# Substitutions in a minibinder against a bacterial ABM domain-containing protein

The target was an ABM domain-containing protein from bacteria.

Target sequence: MIVLTGILRCATQAEADIVRRLLPEHTRLTHAETGCLAFEVTVTDDPLIWRVEEQFSDRETFAAHQQRTRASAWGEATRAIVREYEITEVNAE

Starting minibinder: MKEILEKKAYELLKLAEELIKILPNTKYLKRAVEQSKKEVGDPGPTLAVTMSRIKRLLKKLKKKNKKQAKEIKKMIKLADEIVKIYIKYFMPHS

In silico complex, binder last:
């Protein structure tokens, strides 16, 4: 199981507006992906800071999500937004 | 940035292979190194996962191998740098 946690750190209100506009469809498509166990992106008390939590069944399904996201409207529009992520593999060794 | 990432990854893997030759109990590190070799030429999201695991295994080895601790600490920093470069420049985000 792959676990990704962290934040999207928007530099401006314009970046936060992009996230707010495109997140619903991105979330819907992510939830429909094979191997998506959890996906949440939620604004914090700071309107520029968005908490990210993701879980995928394995490396392959995580890689597939990254590939789809890179080519998506979400990926294109949010490319410049700073990510502060931690990625772990649970039950690996 | 791709070339910088690959150069750093190959440097780390070379150093890890030298540790494997001289330290006991490196089975899991050897496995992670072999997986990373498959991933370096195409640094997809699994490279970040594999480098994060190498970092954790190196932390365990550092605790048990005081003679090599300074060298292993440098390798841990390199693994961390590789993951940060990947997240910043190559992972569009999830």
């Amino acid at each position: 199981m792959i676990v990704l946690t962290g934040i999207l750190r928007c530099a401006t209100q314009a970046e936060a507006d992009i996230v707010r506009r495109l997140l619903p469809e991105h979330t819907r498509l992510t939830h429909a992906e094979t191997g998506c166990l959890a996906f949440e992106v939620t604004v914090t008390d700071d309107p520029l800071i968005w908490r990210v939590e993701e879980q995928f069944s394995d490396r392959e399904t995580f890689a597939a999500h990254q590939q789809r996201t890179r080519a998506s409207a979400w990926g294109e529009a949010t490319r410049a937004i700073v990510r502060e992520y931690e990625i772990t593999e649970v039950n690996a060794e | 940035m791709k070339e910088i990432l690959e150069k750093k990854a190959y440097e780390l893997l070379k150093l890890a292979e030298e540790l494997i030759k001289i330290l006991p109990n490196t089975k899991y590190l050897k496995r992670a190194v072999e997986q990373s070799k498959k991933e370096v030429g195409d640094p997809g999201p699994t490279l970040a996962v594999t480098m994060s695991r190498i970092k954790r295994l190196l932390k365990k080895l550092k605790k048990k191998n005081k003679k090599q601790a300074k060298e292993i600490k440098k390798m841990i920093k390199l693994a961390d740098e590789i993951v940060k470069i990947y997240i910043k420049y190559f992972m569009p985000h999830s």

All structures and binding outcomes described here were computed, and none was measured in an assay.

## Valine 49 to aspartate, lysine 60 to glutamine

Changing the binder's valine 49 to aspartate and lysine 60 to glutamine weakened predicted binding. Both substitutions made helix 3 more negative, but neither this design nor the start could be placed reliably on the target, so contacts offered no explanation. The start remained the template, the best design so far.

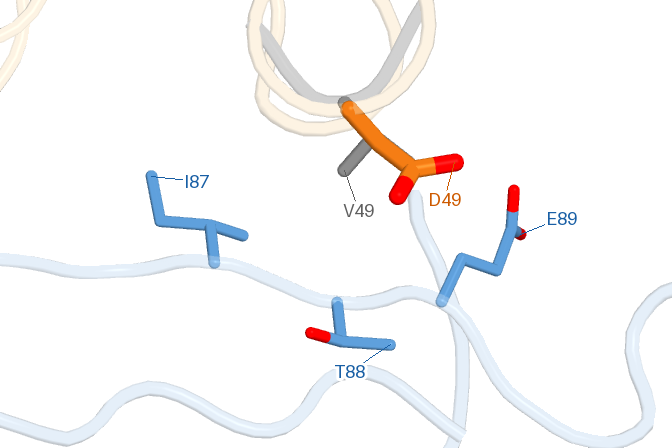
Valine 49 to aspartate near target Ile87, Thr88 and Glu89, with the old binder laid onto the new pose (old side chain gray, new one orange, target residues blue). Throughout, dashed lines are the polar contacts of just the one model drawn; a bond that most other predictions lack is treated as absent in the text.

## Proline 45 to asparagine

With proline 45 changed to asparagine in helix 3, predicted binding was essentially unchanged. The binder's placement stayed uncertain, and the template was kept.

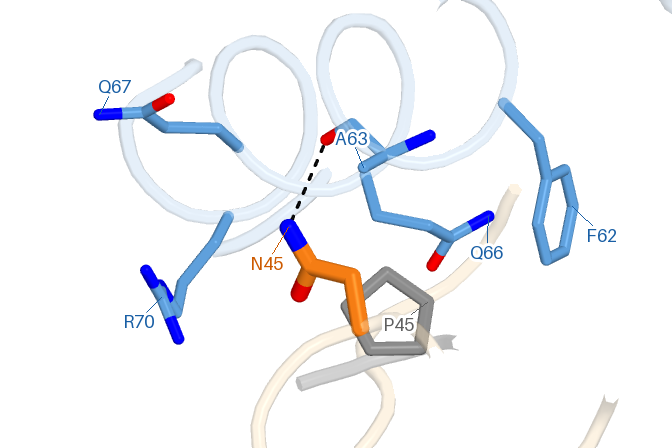
Proline 45 to asparagine, with target Phe62, Ala63 and Gln66.

## Proline 45 to glutamine, serine 94 to glutamine

Substituting glutamine for both proline 45 and the C-terminal serine 94 left the modelled interaction about the same. Again no dependable binding mode emerged, and neither substitution was retained.

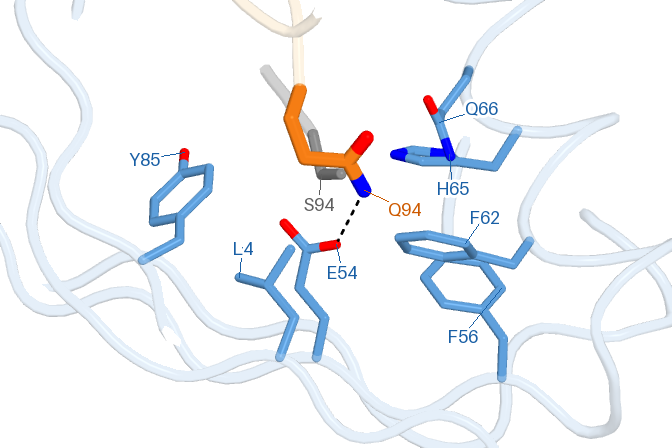
Serine 94 to glutamine, with target Glu54, His65, Gln66 and Tyr85.

## Proline 45 to serine, threonine 46 to asparagine

The design changing proline 45 to serine and threonine 46 to asparagine was predicted to bind more tightly. Helix 3 now had a defined position: Ser45 lay against target Phe62, and Asn46 made a backbone hydrogen bond to target Arg59. Earlier replacements of Pro45 had not helped, so simply losing the proline was probably insufficient. The pair entered the template together.

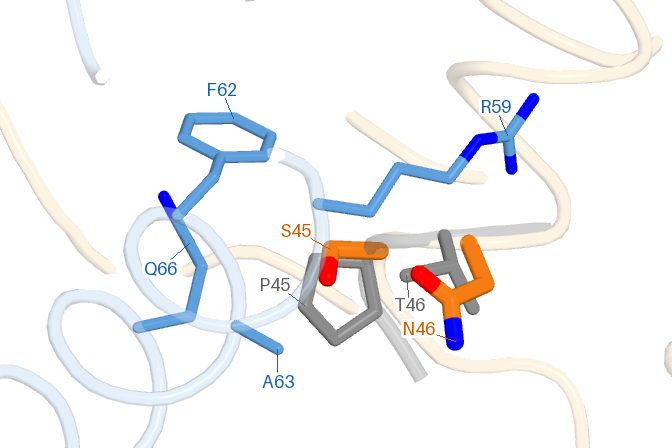
Proline 45 to serine and threonine 46 to asparagine, with target Arg59 and Phe62.

## Glutamate 39 to alanine

Changing glutamate 39 to alanine was predicted to impair binding severely. Glu39, in helix 2, had formed a salt bridge with target Arg59, and without its carboxylate the binder had no reliable placement. That charge pair probably helped anchor this early interface. Glu39 stayed.

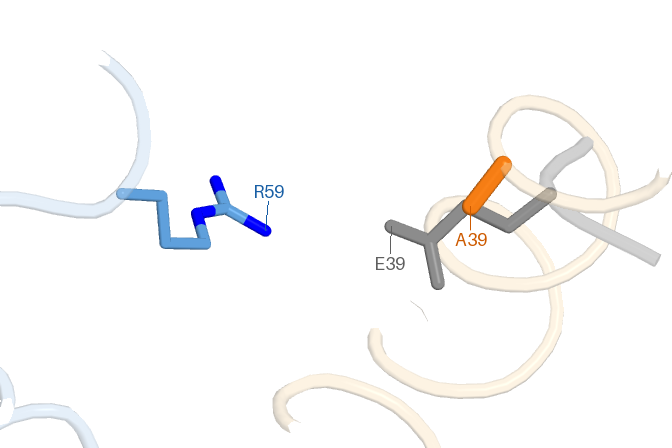
Glutamate 39 to alanine, with target Arg59.

## Asparagine 46 to tyrosine, threonine 50 to aspartate, histidine 93 to proline

Together, asparagine 46 to tyrosine, threonine 50 to aspartate and histidine 93 to proline improved predicted binding. In helix 3, the broad Tyr46 rested against target Arg59, Glu60 and Ala63, replacing a backbone hydrogen bond. Asp50 turned threonine's hydrogen bond with target Arg59 into a salt bridge. In the C-terminal tail, His93 had touched target Thr69 and made a backbone hydrogen bond to Arg83, whereas Pro93 sat against target Thr78 and Arg83. All three were carried forward, their separate contributions unknown.

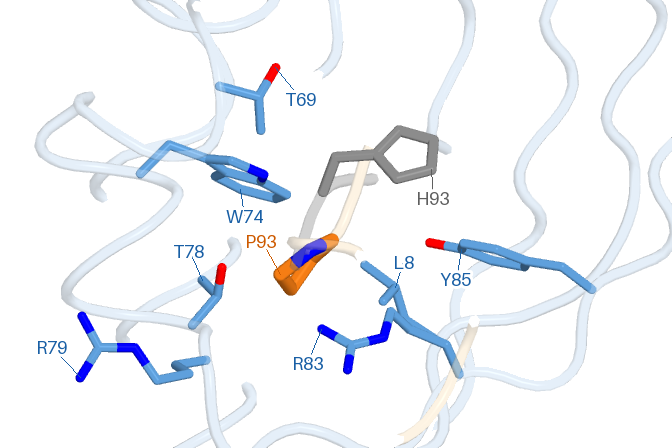
Histidine 93 to proline, with target Thr69, Thr78 and Arg83.

## Proline 92 to tyrosine

The modelled interaction got stronger when the tail's proline 92 became tyrosine. Proline had contacted target Arg70. Tyrosine kept that contact, reached target Gly75 and Arg79, and hydrogen-bonded to the latter, suggesting that a larger ring with a polar tip suited this surface. Elsewhere, binder Arg56 gained a salt bridge with target Glu89, while binder Ser45 left target Phe62. This design became the template.

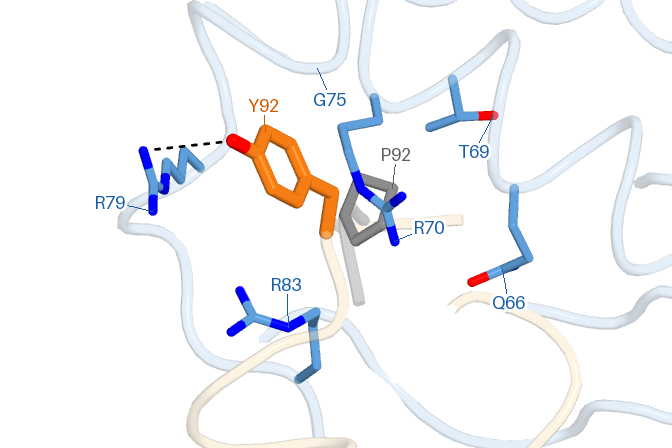
Proline 92 to tyrosine, with target Arg70, Gly75 and Arg79.

## Serine 52 to leucine, proline 93 to methionine

After serine 52 was changed to leucine and proline 93 to methionine, predicted binding was much weaker. Leu52 in helix 3 touched target Ile87 and Thr88 but lacked the hydroxyl that had bonded to the Ile87 backbone. Pro93 had nestled among target Leu8, Trp74, Thr78 and Arg83, while Met93 only grazed target Arg70. Either loss could have been responsible, and both substitutions were dropped.

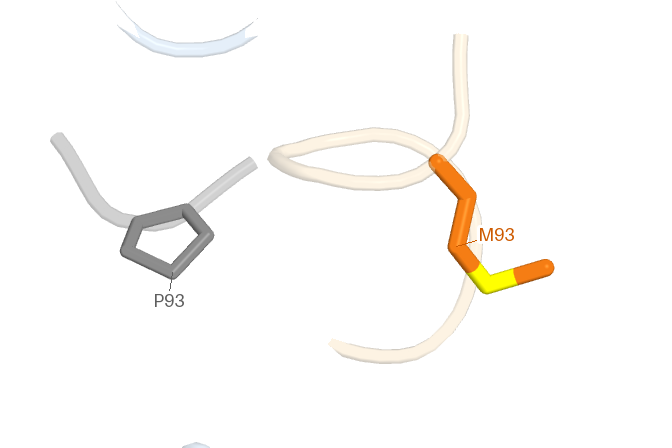
Proline 93 to methionine, with the old binder laid onto the new pose and no target residue near enough to draw.

## Tyrosine 86 to leucine

Changing tyrosine 86 to leucine in helix 4 was predicted to improve binding. Local contacts did not explain this: tyrosine had only brushed target Gln66 and Arg70, and leucine made no lasting contact. The benefit may have been indirect, since binder Ser45 and Met91 now met target Phe62, although binder Arg56 lost its salt bridge. Leu86 joined the template.

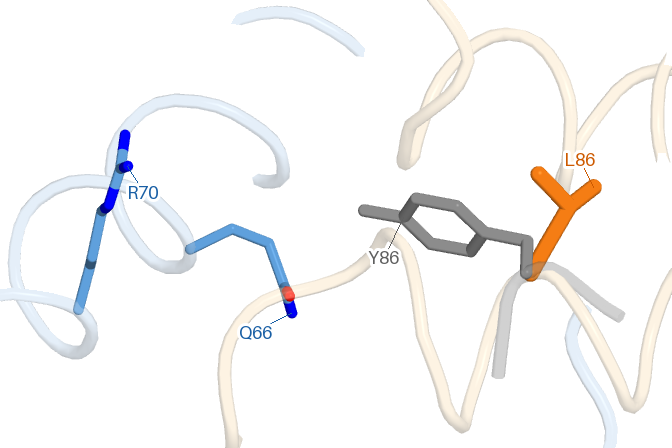
Tyrosine 86 to leucine, with target Gln66 and Arg70.

## Valine 49 to phenylalanine, methionine 91 to arginine

Valine 49 to phenylalanine, combined with methionine 91 to arginine, sharply reduced predicted binding. Val49 had fitted among target Ile2, Arg59, Phe62 and Glu89, and Met91 had lain against target Phe62 and Ile87. The binder lost its defined position, perhaps through crowding at 49, a charge beside nonpolar residues at 91, or both. The template was unchanged.

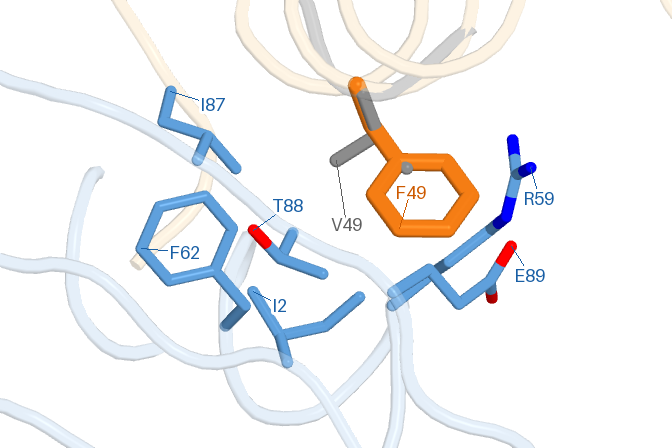
Valine 49 to phenylalanine, laid onto the earlier design's pose, with target Ile2, Arg59, Phe62 and Glu89.

## Proline 93 to tyrosine

With proline 93 changed to tyrosine, the binder was predicted to bind more weakly. In this template, Pro93 touched target Gly75 and Arg83 and made a backbone hydrogen bond to Thr69. Tyr93 instead met target Gln66, with backbone hydrogen bonds to Trp74 and Arg83. Proline was kept, and its compact, rigid ring may have seated the tail better.

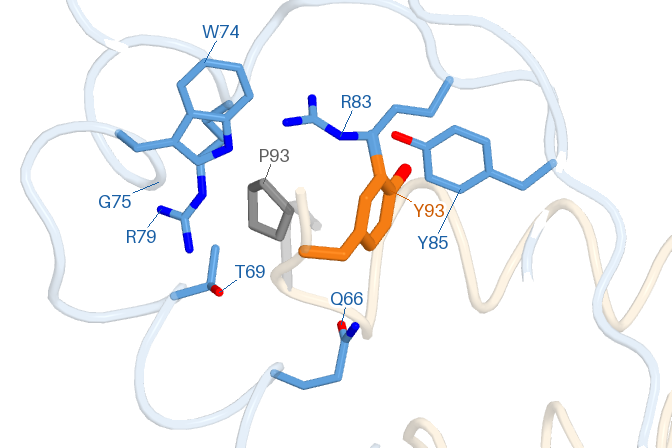
Proline 93 to tyrosine, with target Gln66, Thr69, Trp74 and Arg83.

## Tyrosine 46 to isoleucine, arginine 56 to isoleucine, isoleucine 87 to arginine

Changing the binder's tyrosine 46 and arginine 56 to isoleucine, and its isoleucine 87 to arginine, made the modelled interaction far weaker. Position 46 shifted from target Arg59 to Phe62. Ile56 lost arginine's hydrogen bond to the target Ile87 backbone and its contact with target Thr88. In helix 4, Arg87 traded packing against target Tyr85 for a hydrogen bond to that residue's backbone. No single substitution could be blamed, and none was retained.

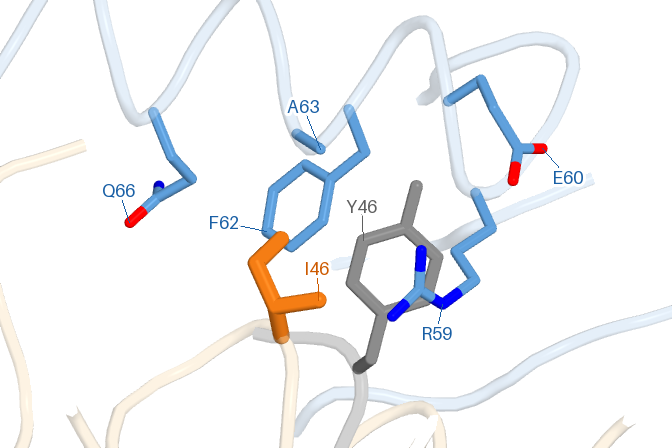
Tyrosine 46 to isoleucine, with target Arg59, Phe62 and Ala63.

## Valine 49 to tyrosine

On its own, valine 49 to tyrosine was predicted to impair binding greatly. No reliable complex remained. As with phenylalanine, an aromatic ring was probably too large for the space valine occupied between target Ile2, Arg59, Phe62 and Glu89. Val49 stayed.

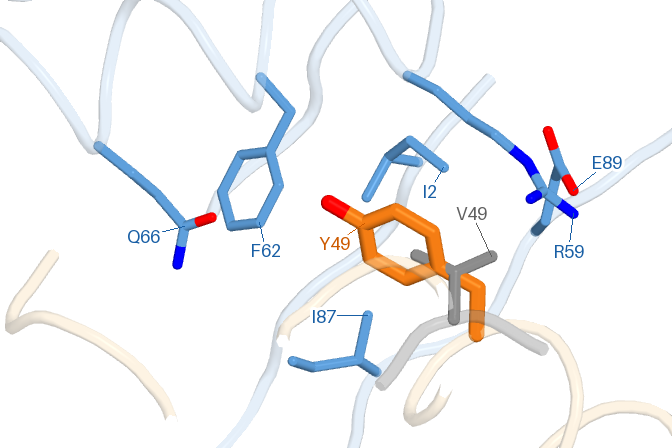
Valine 49 to tyrosine, with target Ile2, Arg59, Phe62 and Glu89.

## Glutamate 39 to isoleucine, tyrosine 92 to lysine, proline 93 to serine

The design combining glutamate 39 to isoleucine, tyrosine 92 to lysine and proline 93 to serine was predicted to bind much more weakly. It removed a salt bridge to target Arg59, an aromatic ring lying against target Gln66 and Arg70, and the proline's constraint on the tail. Any of these might explain why its placement became uncertain. The template stood.

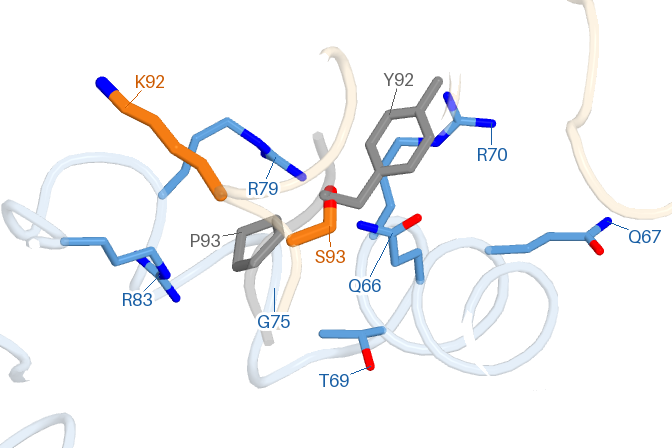
Proline 93 to serine and tyrosine 92 to lysine, with target Gln66, Thr69, Arg70 and Arg83.

## Serine 45 to lysine, methionine 91 to tyrosine

When serine 45 became lysine and methionine 91 became tyrosine, predicted binding was stronger. Both positions left target Phe62: Lys45 only skimmed target Ala63, and Tyr91 made a backbone hydrogen bond to target Arg70. The gain may have come from a wider adjustment, as target Glu89 acquired a hydrogen bond from binder Ser52 to its backbone and a salt bridge with binder Arg56. Binder Glu39 lost its salt bridge, which was apparently dispensable in this arrangement. Both substitutions were carried forward.

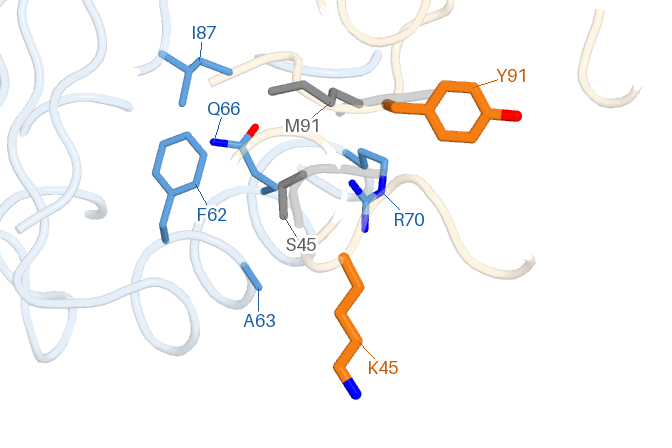
Methionine 91 to tyrosine and serine 45 to lysine, with target Phe62, Ala63 and Arg70.

## Tyrosine 28 to arginine, serine 94 to threonine

Changing tyrosine 28 to arginine and serine 94 to threonine reduced predicted binding. Arg28 in helix 2 kept tyrosine's contact with target Glu93 and added a hydrogen bond to its backbone. Ser94 had hydrogen-bonded to target His26, Glu54, His65 and Gln66. Of these, Thr94 kept only His65, while gaining partners including target Phe39, Trp74 and Arg83. Its extra methyl group may have displaced the terminus, though neither substitution was tested alone. Both were dropped.

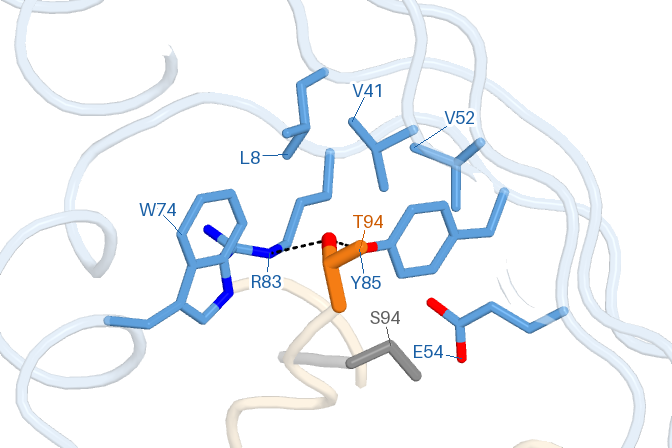
Serine 94 to threonine, with target Val52, Trp74, Arg83 and Tyr85.

## The resulting design

The best design was the template that introduced Lys45 and Tyr91, and it also carried Tyr46, Asp50, Leu86, Tyr92 and Pro93. It was predicted to bind far more tightly than the start, with a confidently modelled interface.

Final sequence: MKEILEKKAYELLKLAEELIKILPNTKYLKRAVEQSKKEVGDPGKYLAVDMSRIKRLLKKLKKKNKKQAKEIKKMIKLADEIVKILIKYFYYPS

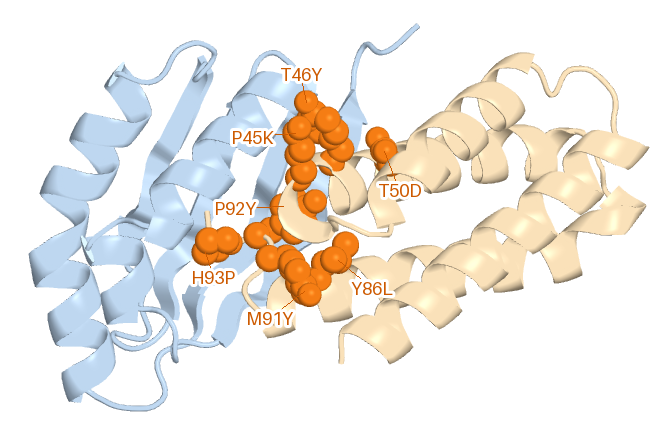
The whole final complex, with the target pale blue, the binder pale orange and side chains that differ from the start as orange spheres.

## What the predictions favored

Helix 3 and the tail carried most of the modelled interface. On helix 3, the predictions favored aromatic Tyr46 and acidic Asp50 together beside target Arg59, and a small nonpolar Val49 against target Ile2 and Phe62. Further along, the binder's Ser52 hydroxyl bonded to the target backbone, and its basic Arg53, Arg56 and Lys60 paired with target Glu89 and Glu93.

In the tail, they favored aromatic Tyr92, finally against target Phe62, Gln66 and Ile87, followed by rigid Pro93 and small, polar Ser94. Binder Phe90 and Tyr91 both engaged target Arg70, and leucine was preferred to tyrosine at binder position 86.

The predictions argued against an aromatic ring at 49, replacing Pro93, or removing Glu39 while it paired with target Arg59. Aspartate at 49, nonpolar residues at 52 or 56, arginine at 91 and threonine at 94 also accompanied weaker predicted binding, but were tested only alongside other substitutions.